Client: The target is the oligosaccharide biosynthesis protein Alg14-like protein from Alteromonadales: MHEKVILVIYGRGGHKEQMRRLLNELRKSSPNLKFVSIADVDDKFGSQCHLKCPEPRDKFNLWSAPFKLIYSGAVSLIQSVRLVAKYRITGIVSTGPGMAVFPSILFRLLGKQVVYIESWSRFYSASLTGRFMYCISNIFYVQNKTMKSIFPNAKYTGRL

The starting design is an 84-residue minibinder: DPNMSVPERLREILRRFGRYIADLGLDNLIRQHLYYDDDNPSPADRERARRHLAQQPPDPAEKRLLAHQILVQLGIISPDDPIQ

The two are predicted to dock like this:
Amino acid sequence: MHEKVILVIYGRGGHKEQMRRLLNELRKSSPNLKFVSIADVDDKFGSQCHLKCPEPRDKFNLWSAPFKLIYSGAVSLIQSVRLVAKYRITGIVSTGPGMAVFPSILFRLLGKQVVYIESWSRFYSASLTGRFMYCISNIFYVQNKTMKSIFPNAKYTGRL
Amino acid sequence: DPNMSVPERLREILRRFGRYIADLGLDNLIRQHLYYDDDNPSPADRERARRHLAQQPPDPAEKRLLAHQILVQLGIISPDDPIQ
Repeated sequence: MHEKVILVIYGRGGHKEQMRRLLNELRKSSPNLKFVSIADVDDKFGSQCHLKCPEPRDKFNLWSAPFKLIYSGAVSLIQSVRLVAKYRITGIVSTGPGMAVFPSILFRLLGKQVVYIESWSRFYSASLTGRFMYCISNIFYVQNKTMKSIFPNAKYTGRL
Repeated sequence: DPNMSVPERLREILRRFGRYIADLGLDNLIRQHLYYDDDNPSPADRERARRHLAQQPPDPAEKRLLAHQILVQLGIISPDDPIQ
């Protein structure tokens, strides 16, 4: 069984809704698409293997963001290693949040593809995850053309 | 690159980060970390997003093209495969 699969990583709220819409479009173009997933929500969208990654929710502490990235990144990294050992994963696509960063570094080191899509709510500011993923991704999408002033090498093709 | 070793791939990633930090500046990176995170876009960005999402639905042709590009990038379909 050498079925090609992709890894999708997403979070709650807007991250989830954007991934849901993306997966719907991917399936229209490739109805037999198989994928595995890491997320901090239970929504699986038909994933063959869904691993839940905790995302700490301390929004009241300005210094919590680096610890949040490291903690969820460490968990998601371990999960991505387990998935790579079990599945023939060609690449990762993510709408965020920060749990995507460490698995994406792993995938780049393994010579696999990394696709990131910055949030549709960003017009004149970048997410922290987006700034890291801009350096990591093979292709980095923005959903608003104004974001190309922050990410000059980003690609705009459309909005989800 | 399939011909790159793991240390070479790591060096390339670190070079990208180094170039980005050099271009942005460490002070600006720290300032952006303090004021921008994944869960709290600026109030102006939230209002613009709300307005744009309500008034300008996504173009179906652009969404199909986006999906096609991603599938090609991930090696699921060929660049020669038709869009749609």

Consultant: All the structures and outcomes here are computed predictions, with no experimental measurement behind them.

Client: The first change is D45H. The binder's Asp45, in helix 3, hydrogen-bonds to the target's Ser125 and Tyr124 backbone. Is the variant predicted to outperform the start at binding?

Consultant: No, they are predicted to perform alike. His45 instead touches target Ser121 and bonds to its backbone, so one polar attachment may replace another. The start remains the working design.

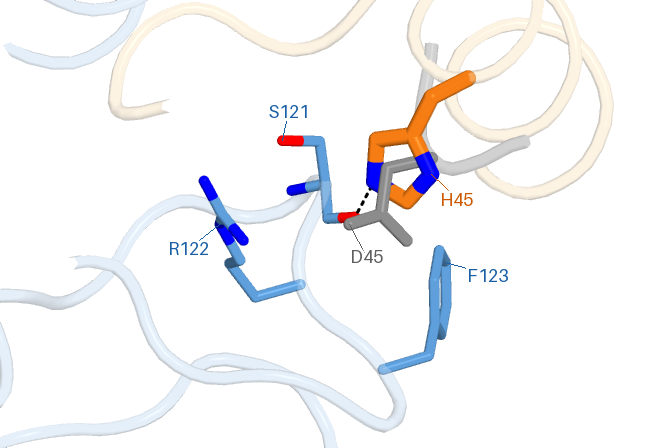
D45H near target Ser121, Arg122 and Phe123, with the old binder overlaid on the new pose, the old side chain gray, the new one orange and target residues blue. The close-ups each come from a single predicted structure, whose polar contacts are dashed; the text counts only contacts that most of the models share.

Client: In helix 1, binder Arg9 touches target Leu109 and Gly111 and bonds to the backbones of Leu109 and Leu110. How does R9Q fare?

Consultant: About equally in the predictions, so Arg9 stays. Gln9 hydrogen-bonds to target Arg108, which may offset the lost backbone bonds.

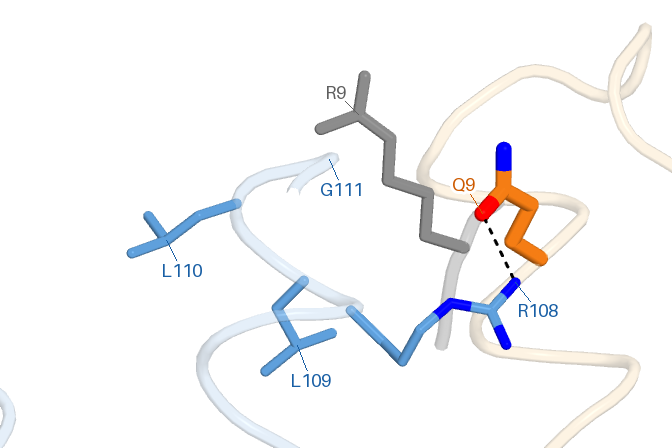
R9Q beside target Arg108, Leu109, Leu110 and Gly111.

Client: Binder Gln69, in helix 4, hydrogen-bonds to target Tyr141 and Thr157. True or false: Q69R alters predicted binding very little.

Consultant: True. Arg69 keeps the bond to Thr157 but loses the one to Tyr141, and its charge finds no acidic partner. The working design keeps glutamine.

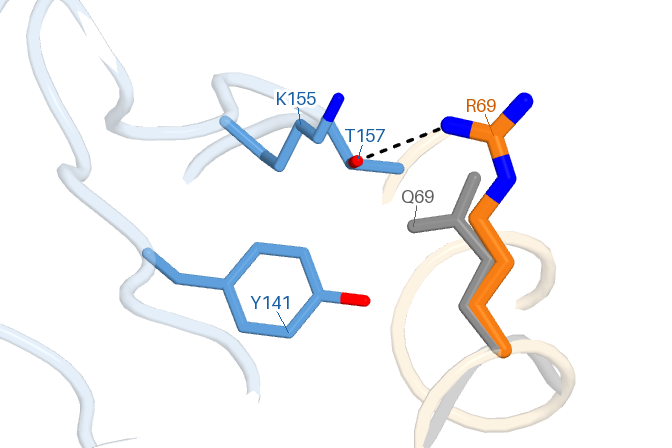
Q69R with target Tyr141, Lys155 and Thr157.

Client: Binder His52, in helix 3, rests against target Phe123. Does H52V outperform the working design?

Consultant: Yes, it is predicted to bind better, and it becomes the working design. Val52 meets the same ring, while binder Ala44 gains contact with target Tyr124 and binder Asp39 bonds to target His15. A compact, nonpolar side chain probably suits the phenylalanine better than a polar imidazole does.

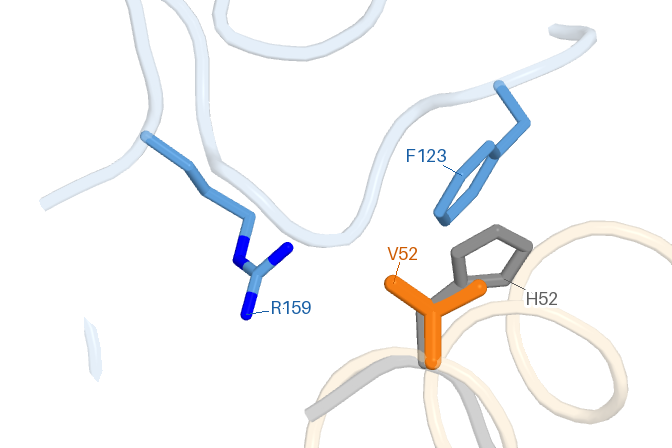
H52V with target Phe123 and Arg159.

Client: Binder Leu66, in helix 4, lies against target Tyr141, Thr157 and Leu160. How does L66W compare?

Consultant: Modelled binding is about equal, so Leu66 stays. Tryptophan keeps those partners and adds target Ile117, Gln143, Gly158 and Arg159, but binder Ile70 loses target Leu22 and Val115. The larger ring may gain its contacts at a neighbor's expense.

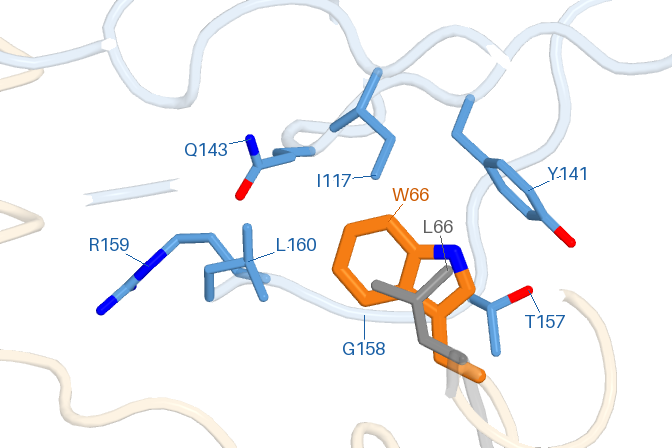
L66W among target Ile117, Tyr141, Gln143 and Thr157 through Leu160.

Client: Binder Pro58, in the loop before helix 4, touches target Leu160. True or false: P58M makes little difference to expected binding.

Consultant: True, and it is set aside. Met58 extends along target Thr157 through Leu160 and forms a backbone-to-backbone hydrogen bond with Arg159. However, binder Leu53 and Glu62 lose contacts with that stretch, which may cancel the gain.

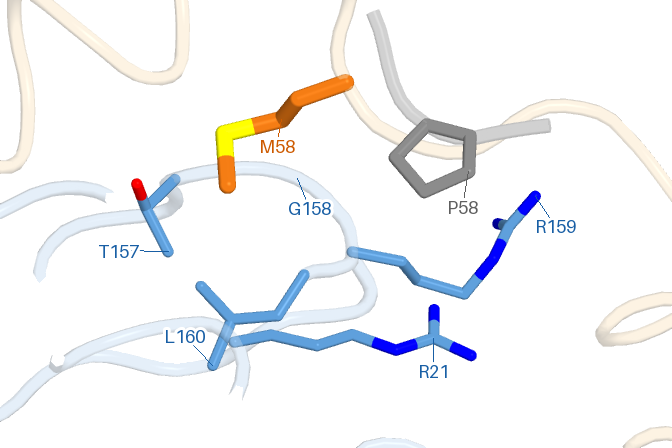
P58M with target Arg21 and Thr157 through Leu160.

Client: Next is A49W+Q84L. Binder Ala49, in helix 3, contacts target Ser121 and Phe123, while the binder's terminal Gln84 grazes target Lys28 and Ser29. Does the pair beat the working design?

Consultant: No, they are predicted to perform alike, and neither is kept. Trp49 adds target Trp120, and Leu84 settles against Ser29. Binder Ala44 and Arg48 lose interactions with target Tyr124, so this may be another exchange of contacts.

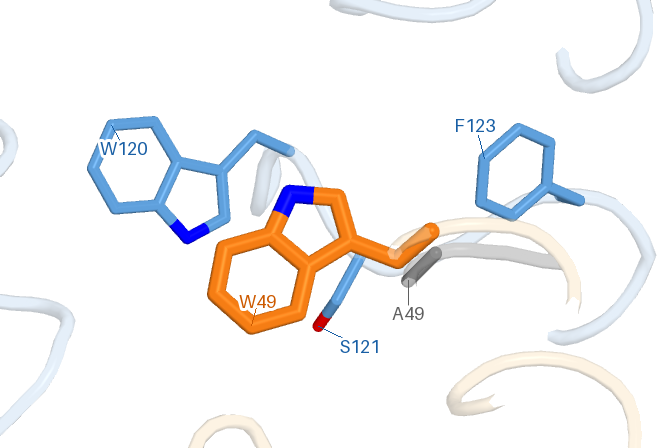
A49W beside target Trp120, Ser121 and Phe123.

Client: In the working design, binder Arg9 touches target Leu109 and bonds to its backbone. How does R9M fare?

Consultant: About equally, by prediction, so Arg9 stays again. Met9 lies against target Arg108 and Ile136 instead. With arginine, glutamine and methionine all comparable, this position seems to need no particular charge.

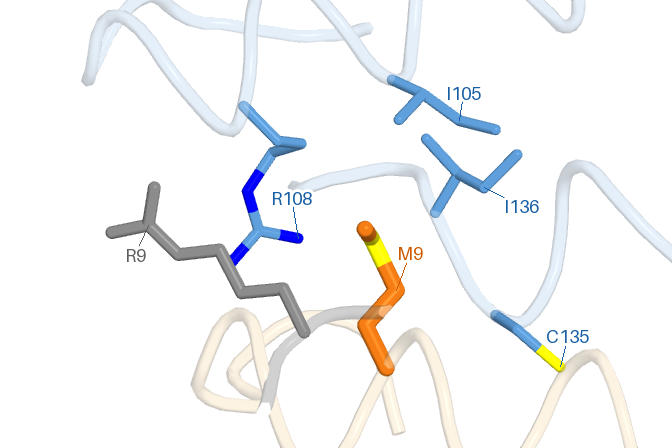
R9M near target Ile105, Arg108, Cys135 and Ile136, with the old binder overlaid on the new pose.

Client: The binder's loop residue Asp37 only brushes target Arg57 and Arg122, and its Ala44, in helix 3, meets target Tyr124. True or false: D37S+A44L leaves computed binding much the same.

Consultant: True, so neither carries forward. Ser37 bonds to Arg122 through its own backbone, which needs no specific side chain, and Leu44 keeps alanine's partner. The extra bulk apparently finds little to do.

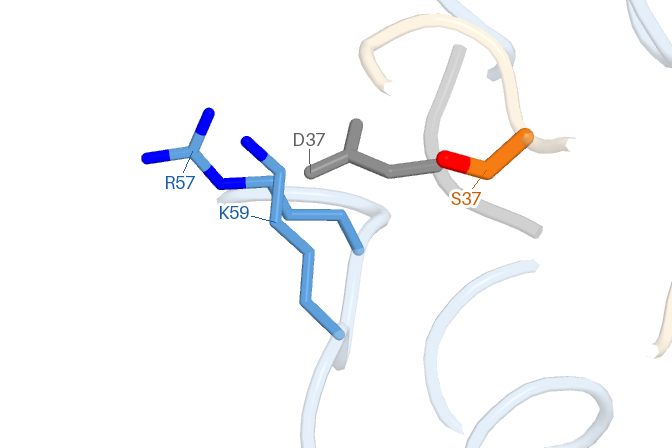
D37S with target Arg57 and Lys59.

Client: Binder Gln73, in helix 4, hydrogen-bonds to target Gln113 and touches Val115 and Ile139. Does Q73V outperform the working design?

Consultant: No, predicted binding is similar, and Gln73 stays. Valine touches the same residues without the hydrogen bond. A better match to the nonpolar pair may make up for that loss.

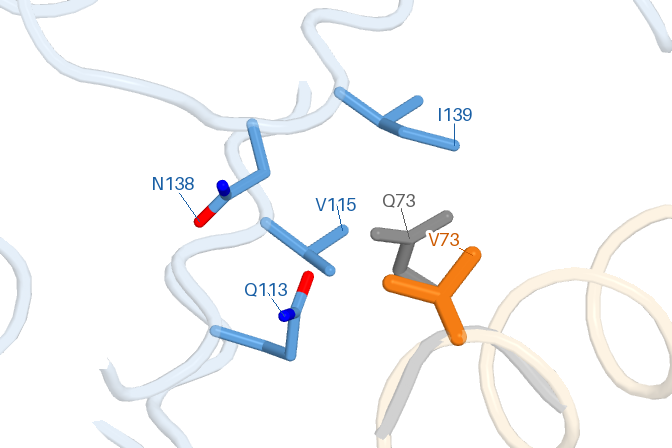
Q73V among target Gln113, Val115, Asn138 and Ile139.

Client: The binder's loop residue Asp38 touches target Pro97 and hydrogen-bonds with Arg122, Leu128 and Thr129. How would you describe D38E?

Consultant: It is expected to fare about equally, so Asp38 remains. Glu38 loses Pro97 and Leu128 but retains the bonds to Arg122 and Thr129. The longer acid seems to preserve enough of the polar network.

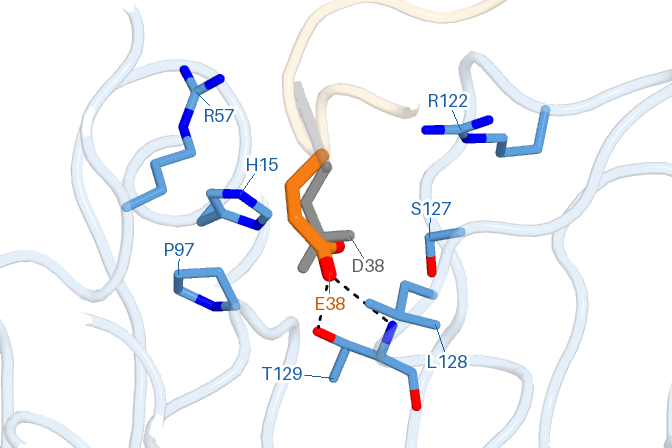
D38E with target residues including Pro97, Arg122, Leu128 and Thr129.

Client: Binder Arg48, in helix 3, lies along target Phe123 and Tyr124 and hydrogen-bonds to the tyrosine. True or false: R48S hardly shifts predicted binding.

Consultant: True. Ser48 still touches Phe123 and bonds to Tyr124, suggesting that arginine's length and charge are dispensable here. The working design is unchanged.

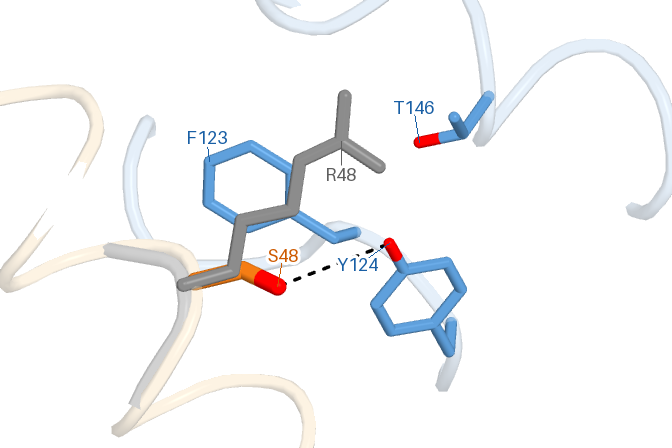
R48S with target Phe123, Tyr124 and Thr146.

Client: Now F17V+L74Q. Binder Phe17, in helix 1, contacts target Phe132, Cys135 and Ile136. Binder Leu74, in helix 4, contacts target Ile6, Gly91, Val93 and Val115, and its backbone bonds to Thr90. Does this design come out ahead?

Consultant: No, it is predicted to perform like the working design, and neither change is kept. Val17 only skims Cys135. Gln74 loses Val115 but hydrogen-bonds to target Thr90 and the backbones of Gly91 and Ile92. Those bonds may compensate for lost nonpolar contact, though the two effects cannot be separated.

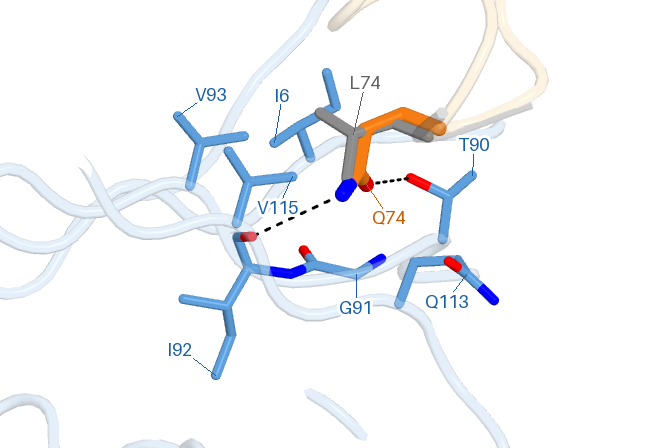
L74Q among target Ile6, Thr90 through Val93, Gln113 and Val115.

Client: Binder His33, in helix 2, touches target Pro66, Leu69 and Leu128, and binder Pro58 touches target Leu160. How does H33V+P58A fare?

Consultant: It fares better in the predictions, and both changes join the working design. Val33 keeps Pro66, and Ala58 has only glancing contact with target Arg159 and Leu160. Meanwhile, binder Tyr36 gains target Pro56 and Leu69 and bonds to the Gly98 backbone. A smaller residue at 33 may make room for that tyrosine, but neither change can be credited alone.

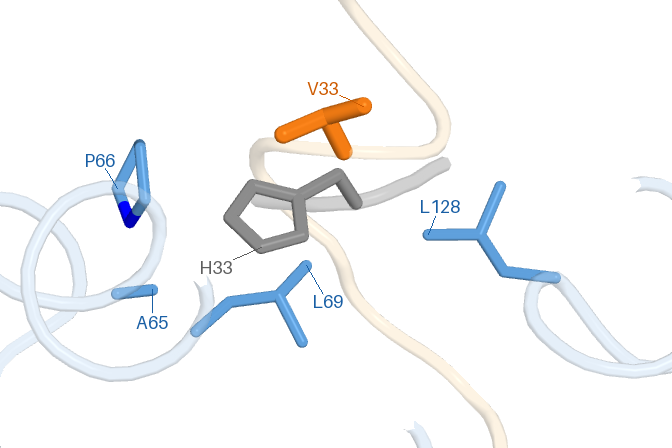
H33V with target Ala65, Pro66, Leu69 and Leu128.

Client: Binder Tyr20, in helix 1, sits against target Arg131, Phe132 and Cys135. True or false: Y20M affects binding very little.

Consultant: False; predicted binding improves, and Met20 is kept. It has the same partners, while binder Leu24 gains target Arg131 and binder Gln32 gains target Leu128. Its own contacts don't explain the improvement, although a flexible side chain may let the neighbors settle closer.

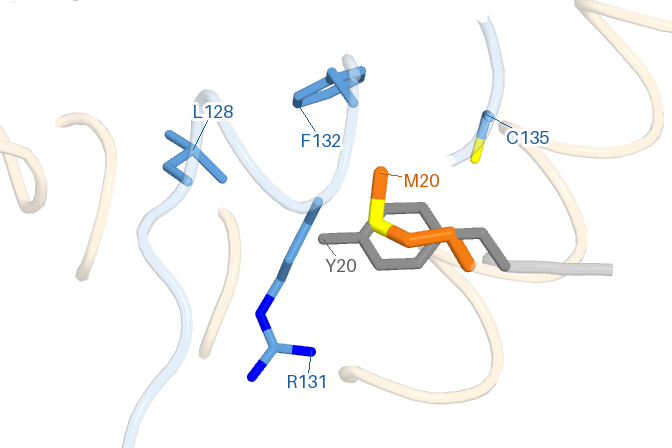
Y20M with target Leu128, Arg131, Phe132 and Cys135.

Client: Which design is best overall?

Consultant: The one carrying Y20M+H33V+H52V+P58A. It is predicted to bind far better than the start, and its interface is modelled with confidence. Its sequence is: DPNMSVPERLREILRRFGRMIADLGLDNLIRQVLYYDDDNPSPADRERARRVLAQQPADPAEKRLLAHQILVQLGIISPDDPIQ

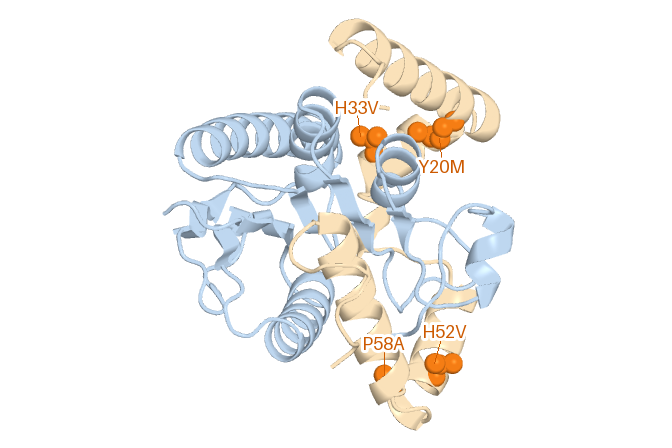
The whole final complex, with the target pale blue, the binder pale orange and the side chains that differ from the start as orange spheres.

Client: What does this target want from a binder?

Consultant: The predictions favor nonpolar side chains in place of polar rings at three binder sites: Val52 against target Phe123, Met20 against target Arg131, Phe132 and Cys135, and Val33 against target Pro66 and Leu128. The support for Val33 comes only in combination with Ala58.

Judging from modelled contacts, the binder's Leu66, Ile70, Leu71 and Leu74 supply a hydrophobic face for the target surface around Ile6, Leu26, Val115 and Tyr141. Binder Asp38 and Asp45 supply hydrogen-bond acceptors for the target stretch from Phe123 to Thr129. These features have some latitude, since glutamate at 38, histidine at 45 and tryptophan at 66 all give comparable predictions.

The predictions argue against returning to Tyr20, His52 or the His33 and Pro58 pair. They also give no reason to add bulk merely to touch more of the target: larger residues at binder positions 49, 58 and 66 reach new partners while other contacts slip away, leaving expected binding about the same.